Client: Which surface of the target does this binder cover? The target is an ester cyclase from Actinomycetota: MSDYKALVQEMFRAIAAGGDVDAAVDRYLAEDFVEHEEIPGMDNTRDTPRQLFTMMQTAISDFHVDVHDLIQEGDKVVARVSFVGTHTDEFMGIPARGNPVSINAIDVLQFRGDQCVAHWGVMDMADALAQMGAGPPA

The starting design is a 93-residue minibinder: GDDDELEEEIKEVEKEERKVASKVSMLRMEFVFQAELYEMYKEQAKESDNPEEYDPYIKRAEEAIKRLKKKIKDAEKELKKVRKKLEKLRKKQ

Structure prediction before any mutation:
């Protein structure tokens, strides 16, 4: 019986600050990986998480994933997480203000052997925008 | 040989195609982000005692959206050109 929860923790650790996102994608995501989260402009391939996590690592100092819950049923893991760090570099055209960020997400990952073949997910985009793209100070 | 040279040219154009496709994806993502920021600032201004404080933020988002529309259009043309070149090379195999 495969422990896919341990693999999910390994995957999230591998993309944290200082990690090699390209190596993590090659190691943990299958070549036929499908991204089911609809992100405008992005492919349904391994390239989507590669671009997103590279962008997060660049814009967020001490970037890491806090794992709150892992639930496994069969070949799927549901992860309740937060993407955490400090906004210290430009993100999507918005200059950093050096503030802490913590963005909640739910991810569903499907495995075949020791590689992930599919991902569904949601991220609290409104909260992410408020934290990284805040308007004038109060 | 000639087959080896064609295969290498295809690999070089495939590398170019991935680079341009990534550029298009990132520009589209930035466009969506700026559009969402624009709406967020407009809603926050409606709720603010000092809505004019949001004017430079709204203007910055509007200007970014305008620039991104052009950049996306140009990058999409580039991607189409590279994909057409790759299609022609693959027909030679």
């Amino acid at each position: 019986m495969s422990d896919y929860k341990a693999l999910v923790q390994e995957m999230f650790r591998a993309i944290a600050a200082g990690g090699d996102v390209d190596a993590a994608v090659d190691r943990y995501l299958a070549e036929d990986f499908v991204e089911h989260e609809e992100i405008p402009g992005m492919d349904n391939t391994r390239d989507t998480p590669r671009q997103l996590f590279t962008m997060m690592q660049t814009a967020i100092s001490d970037f890491h994933v806090d794992v709150h819950d892992l639930i496994q049923e069969g070949d799927k893991v549901v992860a309740r997480v937060s993407f955490v760090g400090t906004h210290t570099d430009e993100f999507m055209g918005i200059p950093a203000r050096g503030n802490p960020v913590s963005i909640n997400a739910i991810d569903v990952l499907q495995f075949r052997g020791d590689q992930c073949v599919a991902h569904w997910g949601v991220m609290d985009m409104a909260d992410a925008l408020a934290q990284m793209g805040a308007g004038p100070p109060a | 040989g000639d087959d080896d040279e064609l295969e290498e040219e295809i690999k070089e154009v495939e590398k170019e195609e991935r680079k341009v496709a990534s550029k298009v994806s990132m520009l589209r993502m930035e466009f969506v982000f700026q559009a969402e920021l624009y709406e967020m600032y407009k809603e926050q201004a409606k709720e603010s005692d000092n809505p004019e404080e949001y004017d430079p933020y709204i203007k910055r988002a509007e200007e970014a959206i305008k620039r991104l529309k052009k950049k996306i259009k140009d990058a999409e043309k580039e991607l189409k050109k590279v994909r057409k070149k790759l299609e022609k090379l693959r027909k030679k195999q």

Consultant: Its two helices lie across a patch of target loops and helices rich in methionine, glycine and proline. The structures, and every effect on binding inferred from them, are computed rather than measured. Each step is compared with the best design so far, the reference.

Client: The binder first takes S to N at position 22 and Q to L at position 34. S22 grazes target Q51, and Q34 hydrogen-bonds to the target's M92 backbone. Is this variant predicted to bind more strongly?

Consultant: No, it is predicted to bind far more weakly, with no reliable placement. Leucine cannot form that hydrogen bond, but either substitution could be responsible.

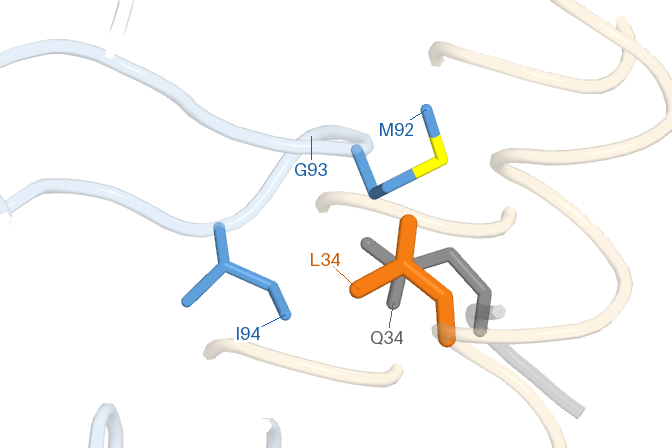
Q to L at position 34 near target M92, G93 and I94, with the old side chain gray, the new orange and target residues blue. Each close-up shows one of several predicted models, with close polar atoms joined by dashes; the text goes by what most predictions agree on, which may be fewer bonds.

Client: Does S to N at position 25 weaken the interaction? The serine hydrogen-bonds to the backbone of target G41.

Consultant: Yes, the predicted interaction weakens. Asparagine only brushes target G41, M42, D43 and Q51, so the lost bond probably matters.

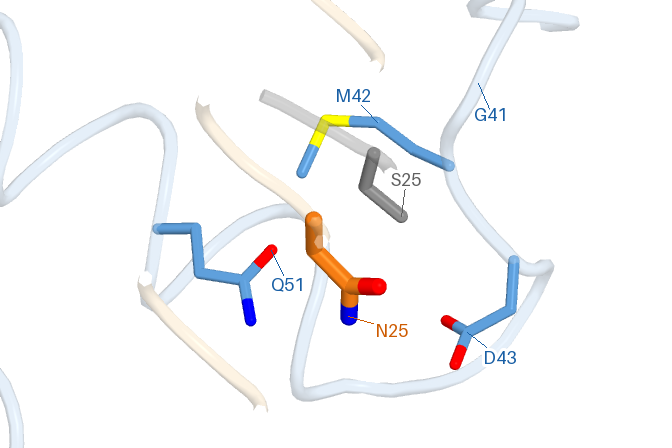
S to N at position 25, with target G41, M42, D43 and Q51.

Client: Binder F33 nestles against target F91, M92, I94 and L129. After F to L at position 33, is binding more or less avid?

Consultant: Much less avid in the prediction, and no dependable complex emerges. Leucine may be too small to fill this hydrophobic site.

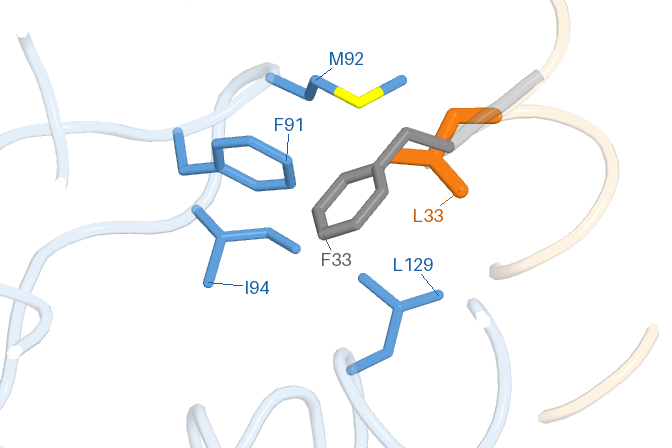
F to L at position 33, with target F91, M92, I94 and L129.

Client: Is M to F at position 26 expected to strengthen binding? The methionine rests on target Q51 and M55.

Consultant: No, predicted binding falls sharply, leaving the binder's position uncertain. A rigid ring may not fit where flexible methionine does.

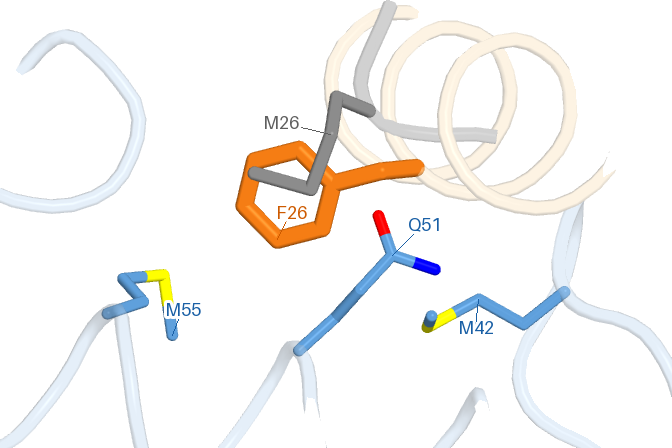
M to F at position 26, with target M42, Q51 and M55.

Client: Next come A to R at position 21 and S to N at position 25. A21 has no steady contact, while S25 bonds to target G41. Do they weaken the interaction?

Consultant: No, the modelled interaction tightens, and this becomes the reference. R21 forms salt bridges with target D43 and D47; N25 hydrogen-bonds to target D43 and lies against G41 and M42. Since N25 alone does worse, arginine meeting the acidic patch likely makes the difference.

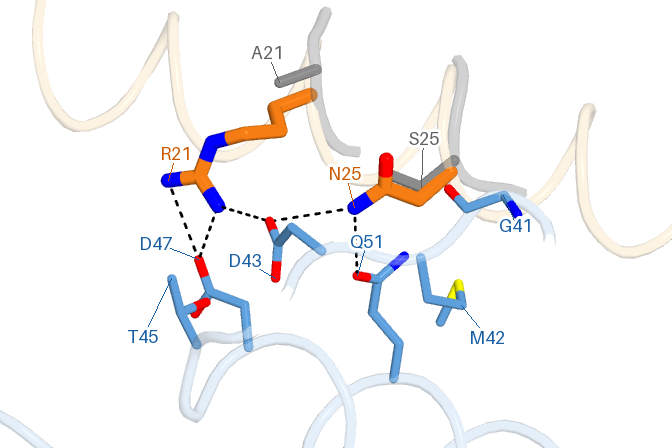
A to R at position 21 and S to N at position 25, with target G41, M42, D43 and D47.

Client: Binder E53 leans on target P136. Does E to I at position 53 make binding more or less avid?

Consultant: Less avid, as predicted here. Isoleucine still touches that proline, but binder N25, R28 and M29 lose contacts on the other helix, suggesting a shifted fit.

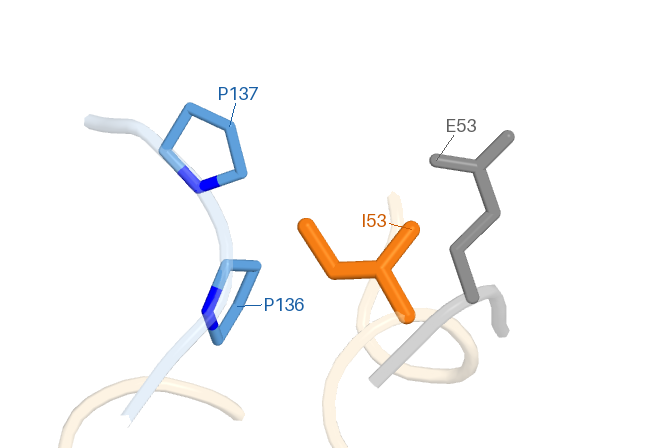
E to I at position 53, with target P136 and P137.

Client: Is L to F at position 68 predicted to strengthen binding? The leucine has no consistent target contact.

Consultant: Yes, predicted binding is stronger, and F68 joins the reference. The ring reaches target G93, whose lack of a side chain probably allows close packing. Binder S22 and Y41 gain hydrogen bonds to target D47 and A134, though binder R21 loses its bridge to target D43.

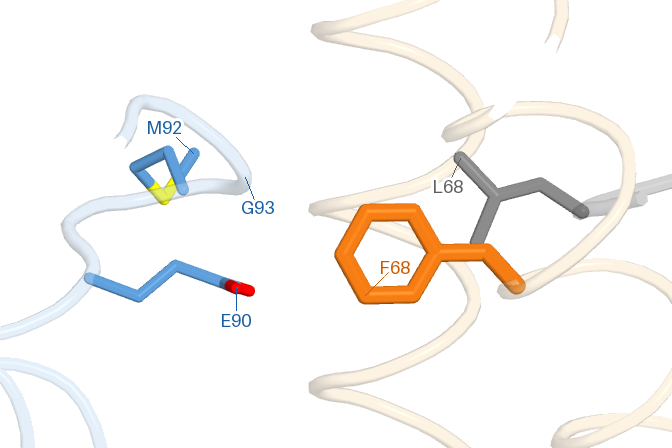
L to F at position 68, with target E90, M92 and G93.

Client: Do Q to H at position 34 and R to F at position 67 weaken the interaction? Q34 bonds to target M92 and touches G93; R67 forms a salt bridge with target E90.

Consultant: Yes, the computed interaction weakens. Histidine keeps the backbone bond but loses the glycine contact, and phenylalanine gives up the salt bridge. Either loss could contribute.

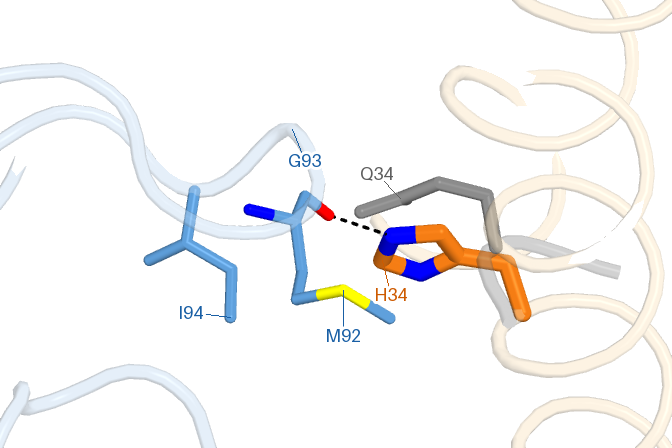
Q to H at position 34, with target M92, G93 and I94.

Client: Consider L to E at position 37 with R to K at position 60. L37 contacts target I94 and L129; R60 lies on target P95, near the like-charged R97. More or less avid?

Consultant: Far less avid by prediction, without a credible docking. Burying glutamate among hydrophobic residues is a plausible cause, though the lysine's share is unknown.

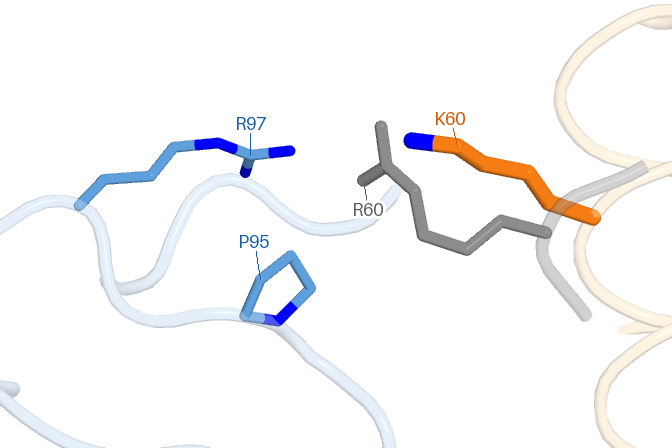
R to K at position 60, with target P95 and R97.

Client: With R to Q at position 18 and V to Y at position 32, is stronger binding predicted? R18 has no stable contact, and V32 touches target P40.

Consultant: Yes, it is predicted to be stronger, and both enter the reference. Y32 covers target P40 and G41, while Q18 skims target D47 and R50. The broader ring may suit that loop, but neither substitution is tested alone.

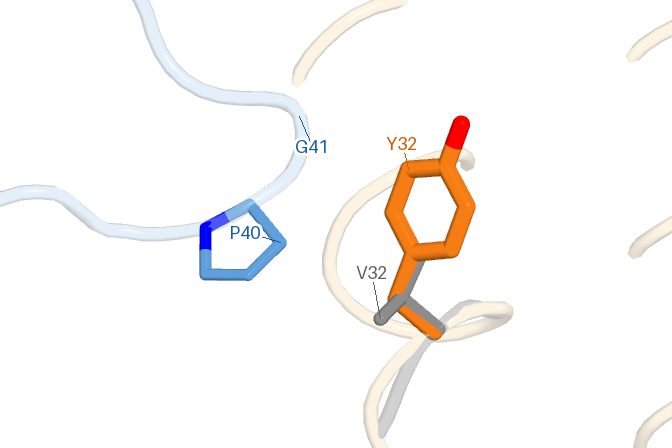
V to Y at position 32, with target P40 and G41.

Client: Do Y to V at position 41 and Y to I at position 54 loosen the interaction? Y41 touches target A134 and bonds to its backbone; Y54 rests on target P136.

Consultant: Yes, greatly, in the model. V41 only grazes target G135 and P136, and I54 scarcely reaches that proline. Shorter, branched side chains seem poorly suited to this loop.

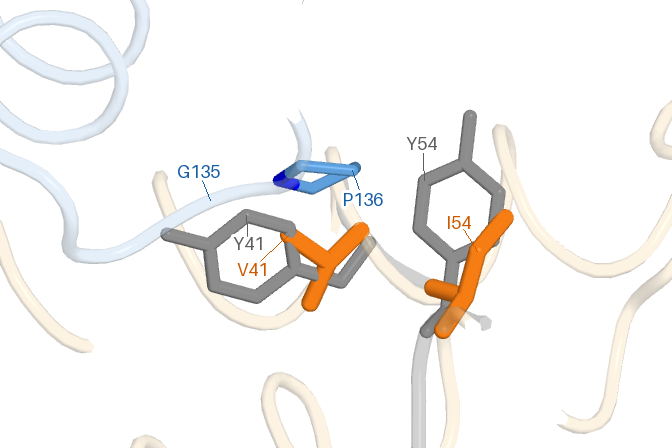
Y to V at position 41 and Y to I at position 54 near target G135 and P136, with the old binder overlaid on the new pose.

Client: Binder M26 contacts target M42, Q51 and M55, and binder R28 brushes target G41. After M to E at position 26 and R to Q at position 28, is binding more or less avid?

Consultant: Less avid, the prediction suggests. E26 retains only target M55, and Q28 makes glancing contact with target P40 and G41. Glutamate probably suits the neighboring methionines poorly, though its effect is not isolated.

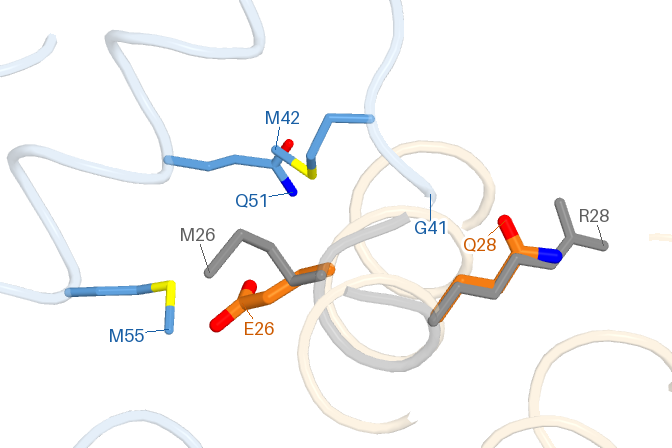
M to E at position 26 and R to Q at position 28, with target G41, M42, Q51 and M55.

Client: Should E to K at position 53 and F to Q at position 68 strengthen binding? The old residues touch target P136 and G93, respectively.

Consultant: No, predicted binding is much weaker. K53 keeps its contact and adds a hydrogen bond to the target's P137 backbone, but binder Q68 and Q34 both lose target G93. Removing the ring, reversing the charge, or both may be costly.

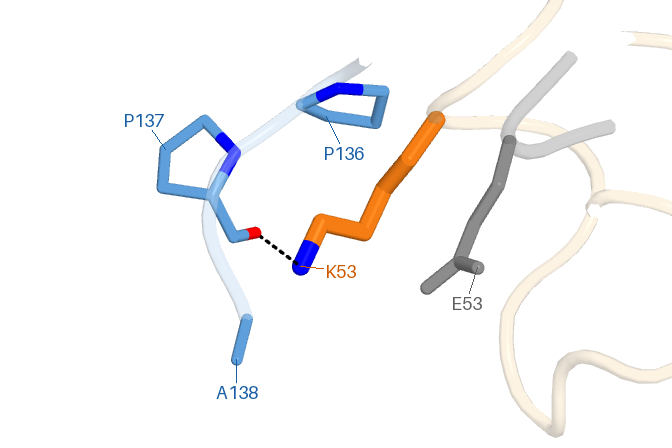
E to K at position 53, with target P136, P137 and A138.

Client: Binder E30 sits near another negative charge, target E90. Does S in its place, E to S at position 30, weaken the interaction?

Consultant: No, the predicted interaction is essentially unaffected, and the reference stands. Binder S30 and F68 now touch target M92, but neither this nor removing the like charge brings an evident gain.

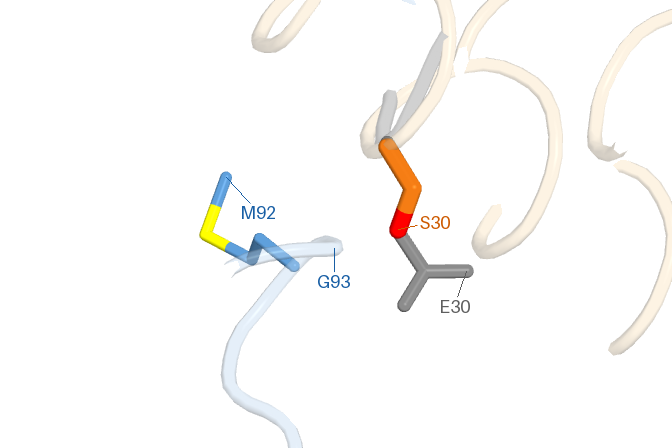
E to S at position 30, with target M92 and G93.

Client: What about E to A at position 30 with R to Y at position 67? Target E90 lies near the glutamate and pairs with the arginine. More or less avid?

Consultant: Much less avid, as modelled. A30 touches target M92, while Y67 finds no lasting partner. The broken salt bridge is a suspect, as with phenylalanine there.

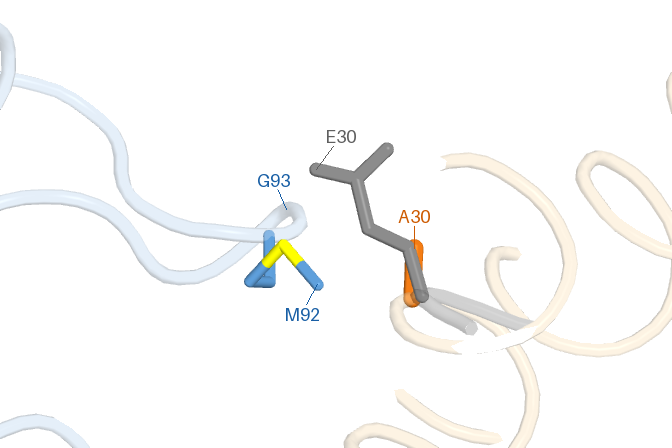
E to A at position 30, with target M92 and G93.

Client: Are F to A at position 33 and R to I at position 60 predicted to strengthen binding? F33 now contacts target M92, I94, M125 and L129, and R60 touches target P95.

Consultant: No, far weaker binding is predicted. A33 keeps only target M92 and L129, and I60 loses its contact. An underfilled hydrophobic site would agree with the leucine result at position 33, although both substitutions may contribute.

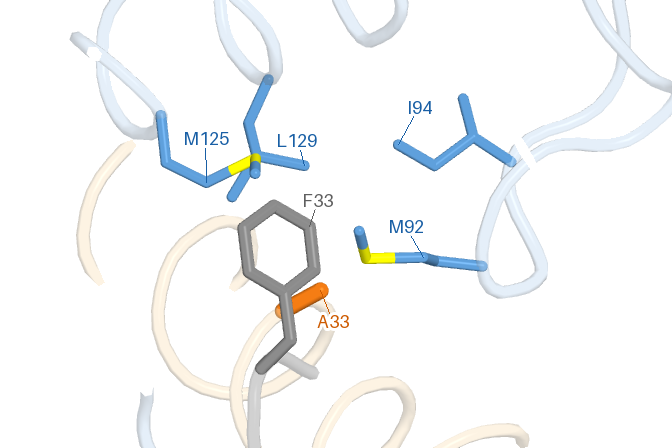
F to A at position 33, with target M92, I94, M125 and L129.

Client: Do M to L at position 29 and R to A at position 60 weaken the interaction? M29 sits among target I39, M42, L52 and M92, with R60 against target P95.

Consultant: Yes, the computed interaction weakens markedly. L29 misses target L52 while keeping the others, and A60 leaves target P95. Lost reach at either position could explain it.

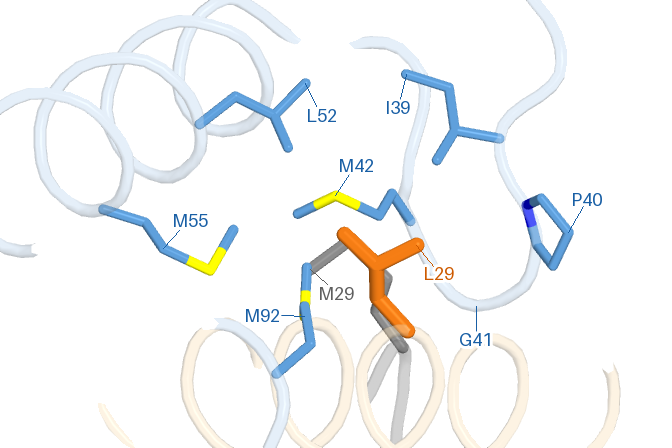
M to L at position 29, with target I39, M42, L52 and M92.

Client: Binder K91 makes no regular target contact. After K to A at position 91, is binding more or less avid?

Consultant: Apparently neither; predicted binding looks unchanged, presumably because alanine also stays clear of the target. The reference keeps lysine.

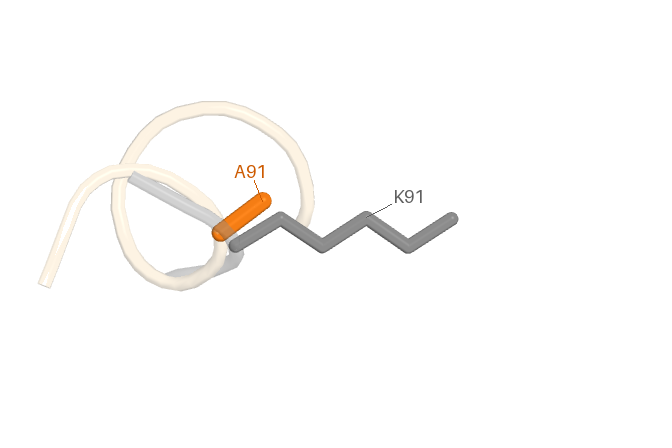
K to A at position 91, with no target residue close enough to draw.

Client: Is E to A at position 30 alone, replacing the charge near target E90, predicted to strengthen binding?

Consultant: No, it is predicted to weaken it. Binder A30 and F68 touch target M92, just as with serine, so contacts do not explain the difference. The larger drop when Y67 accompanies A30 suggests that replacing binder R67 has its own cost.

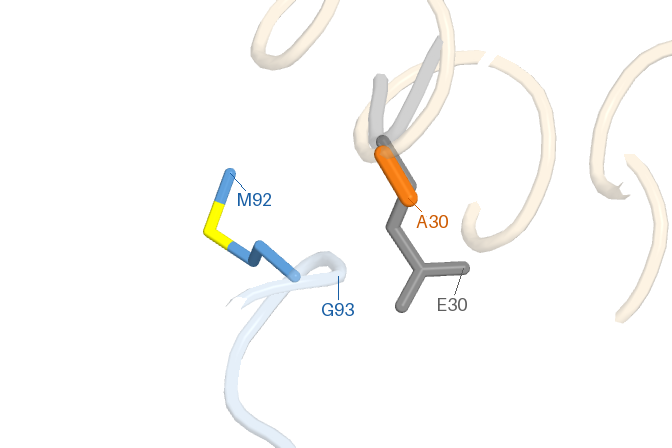
E to A at position 30, beside target M92 and G93.

Client: Which design comes out best overall?

Consultant: The one carrying R to Q at position 18, A to R at position 21, S to N at position 25, V to Y at position 32 and L to F at position 68. Its interface is confidently modelled, and it is predicted to bind far better than the start: GDDDELEEEIKEVEKEEQKVRSKVNMLRMEFYFQAELYEMYKEQAKESDNPEEYDPYIKRAEEAIKRFKKKIKDAEKELKKVRKKLEKLRKKQ

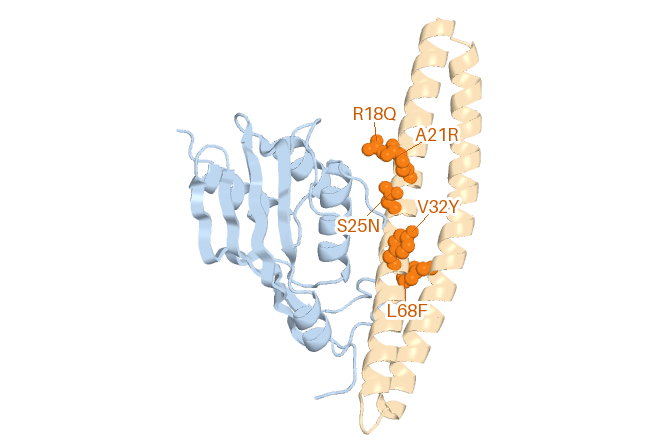
The final complex, with the target pale blue, the binder pale orange and side chains differing from the start as orange spheres.

Client: So what does this target want from a binder?

Consultant: The predictions favor a hydrophobic center, with flexible methionines at binder positions 26 and 29 around target M42, and phenylalanine at 33 and leucine at 37 against target I94 and L129. Around it, they favor aromatic rings on the target's loops: binder Y32 on P40 and G41, binder F68 on G93, and binder Y41, Y54 and Y57 along A134 to P136.

Favored polar pairings are binder S22 with target D47, binder Q34 with the target's M92 backbone, and binder R67 with target E90. Binder R21 and N25 help together when introduced, though neither keeps a steady contact in the final model. Many of these preferences rest on paired substitutions or contacts alone, so they are tentative.

The predictions argue against shrinking binder F33 or the loop-facing rings, putting phenylalanine at 26, adding negative charge at 26 or 37, and breaking the salt bridge at 67. They also favor keeping glutamate at 53, and glutamate or serine over alanine at 30.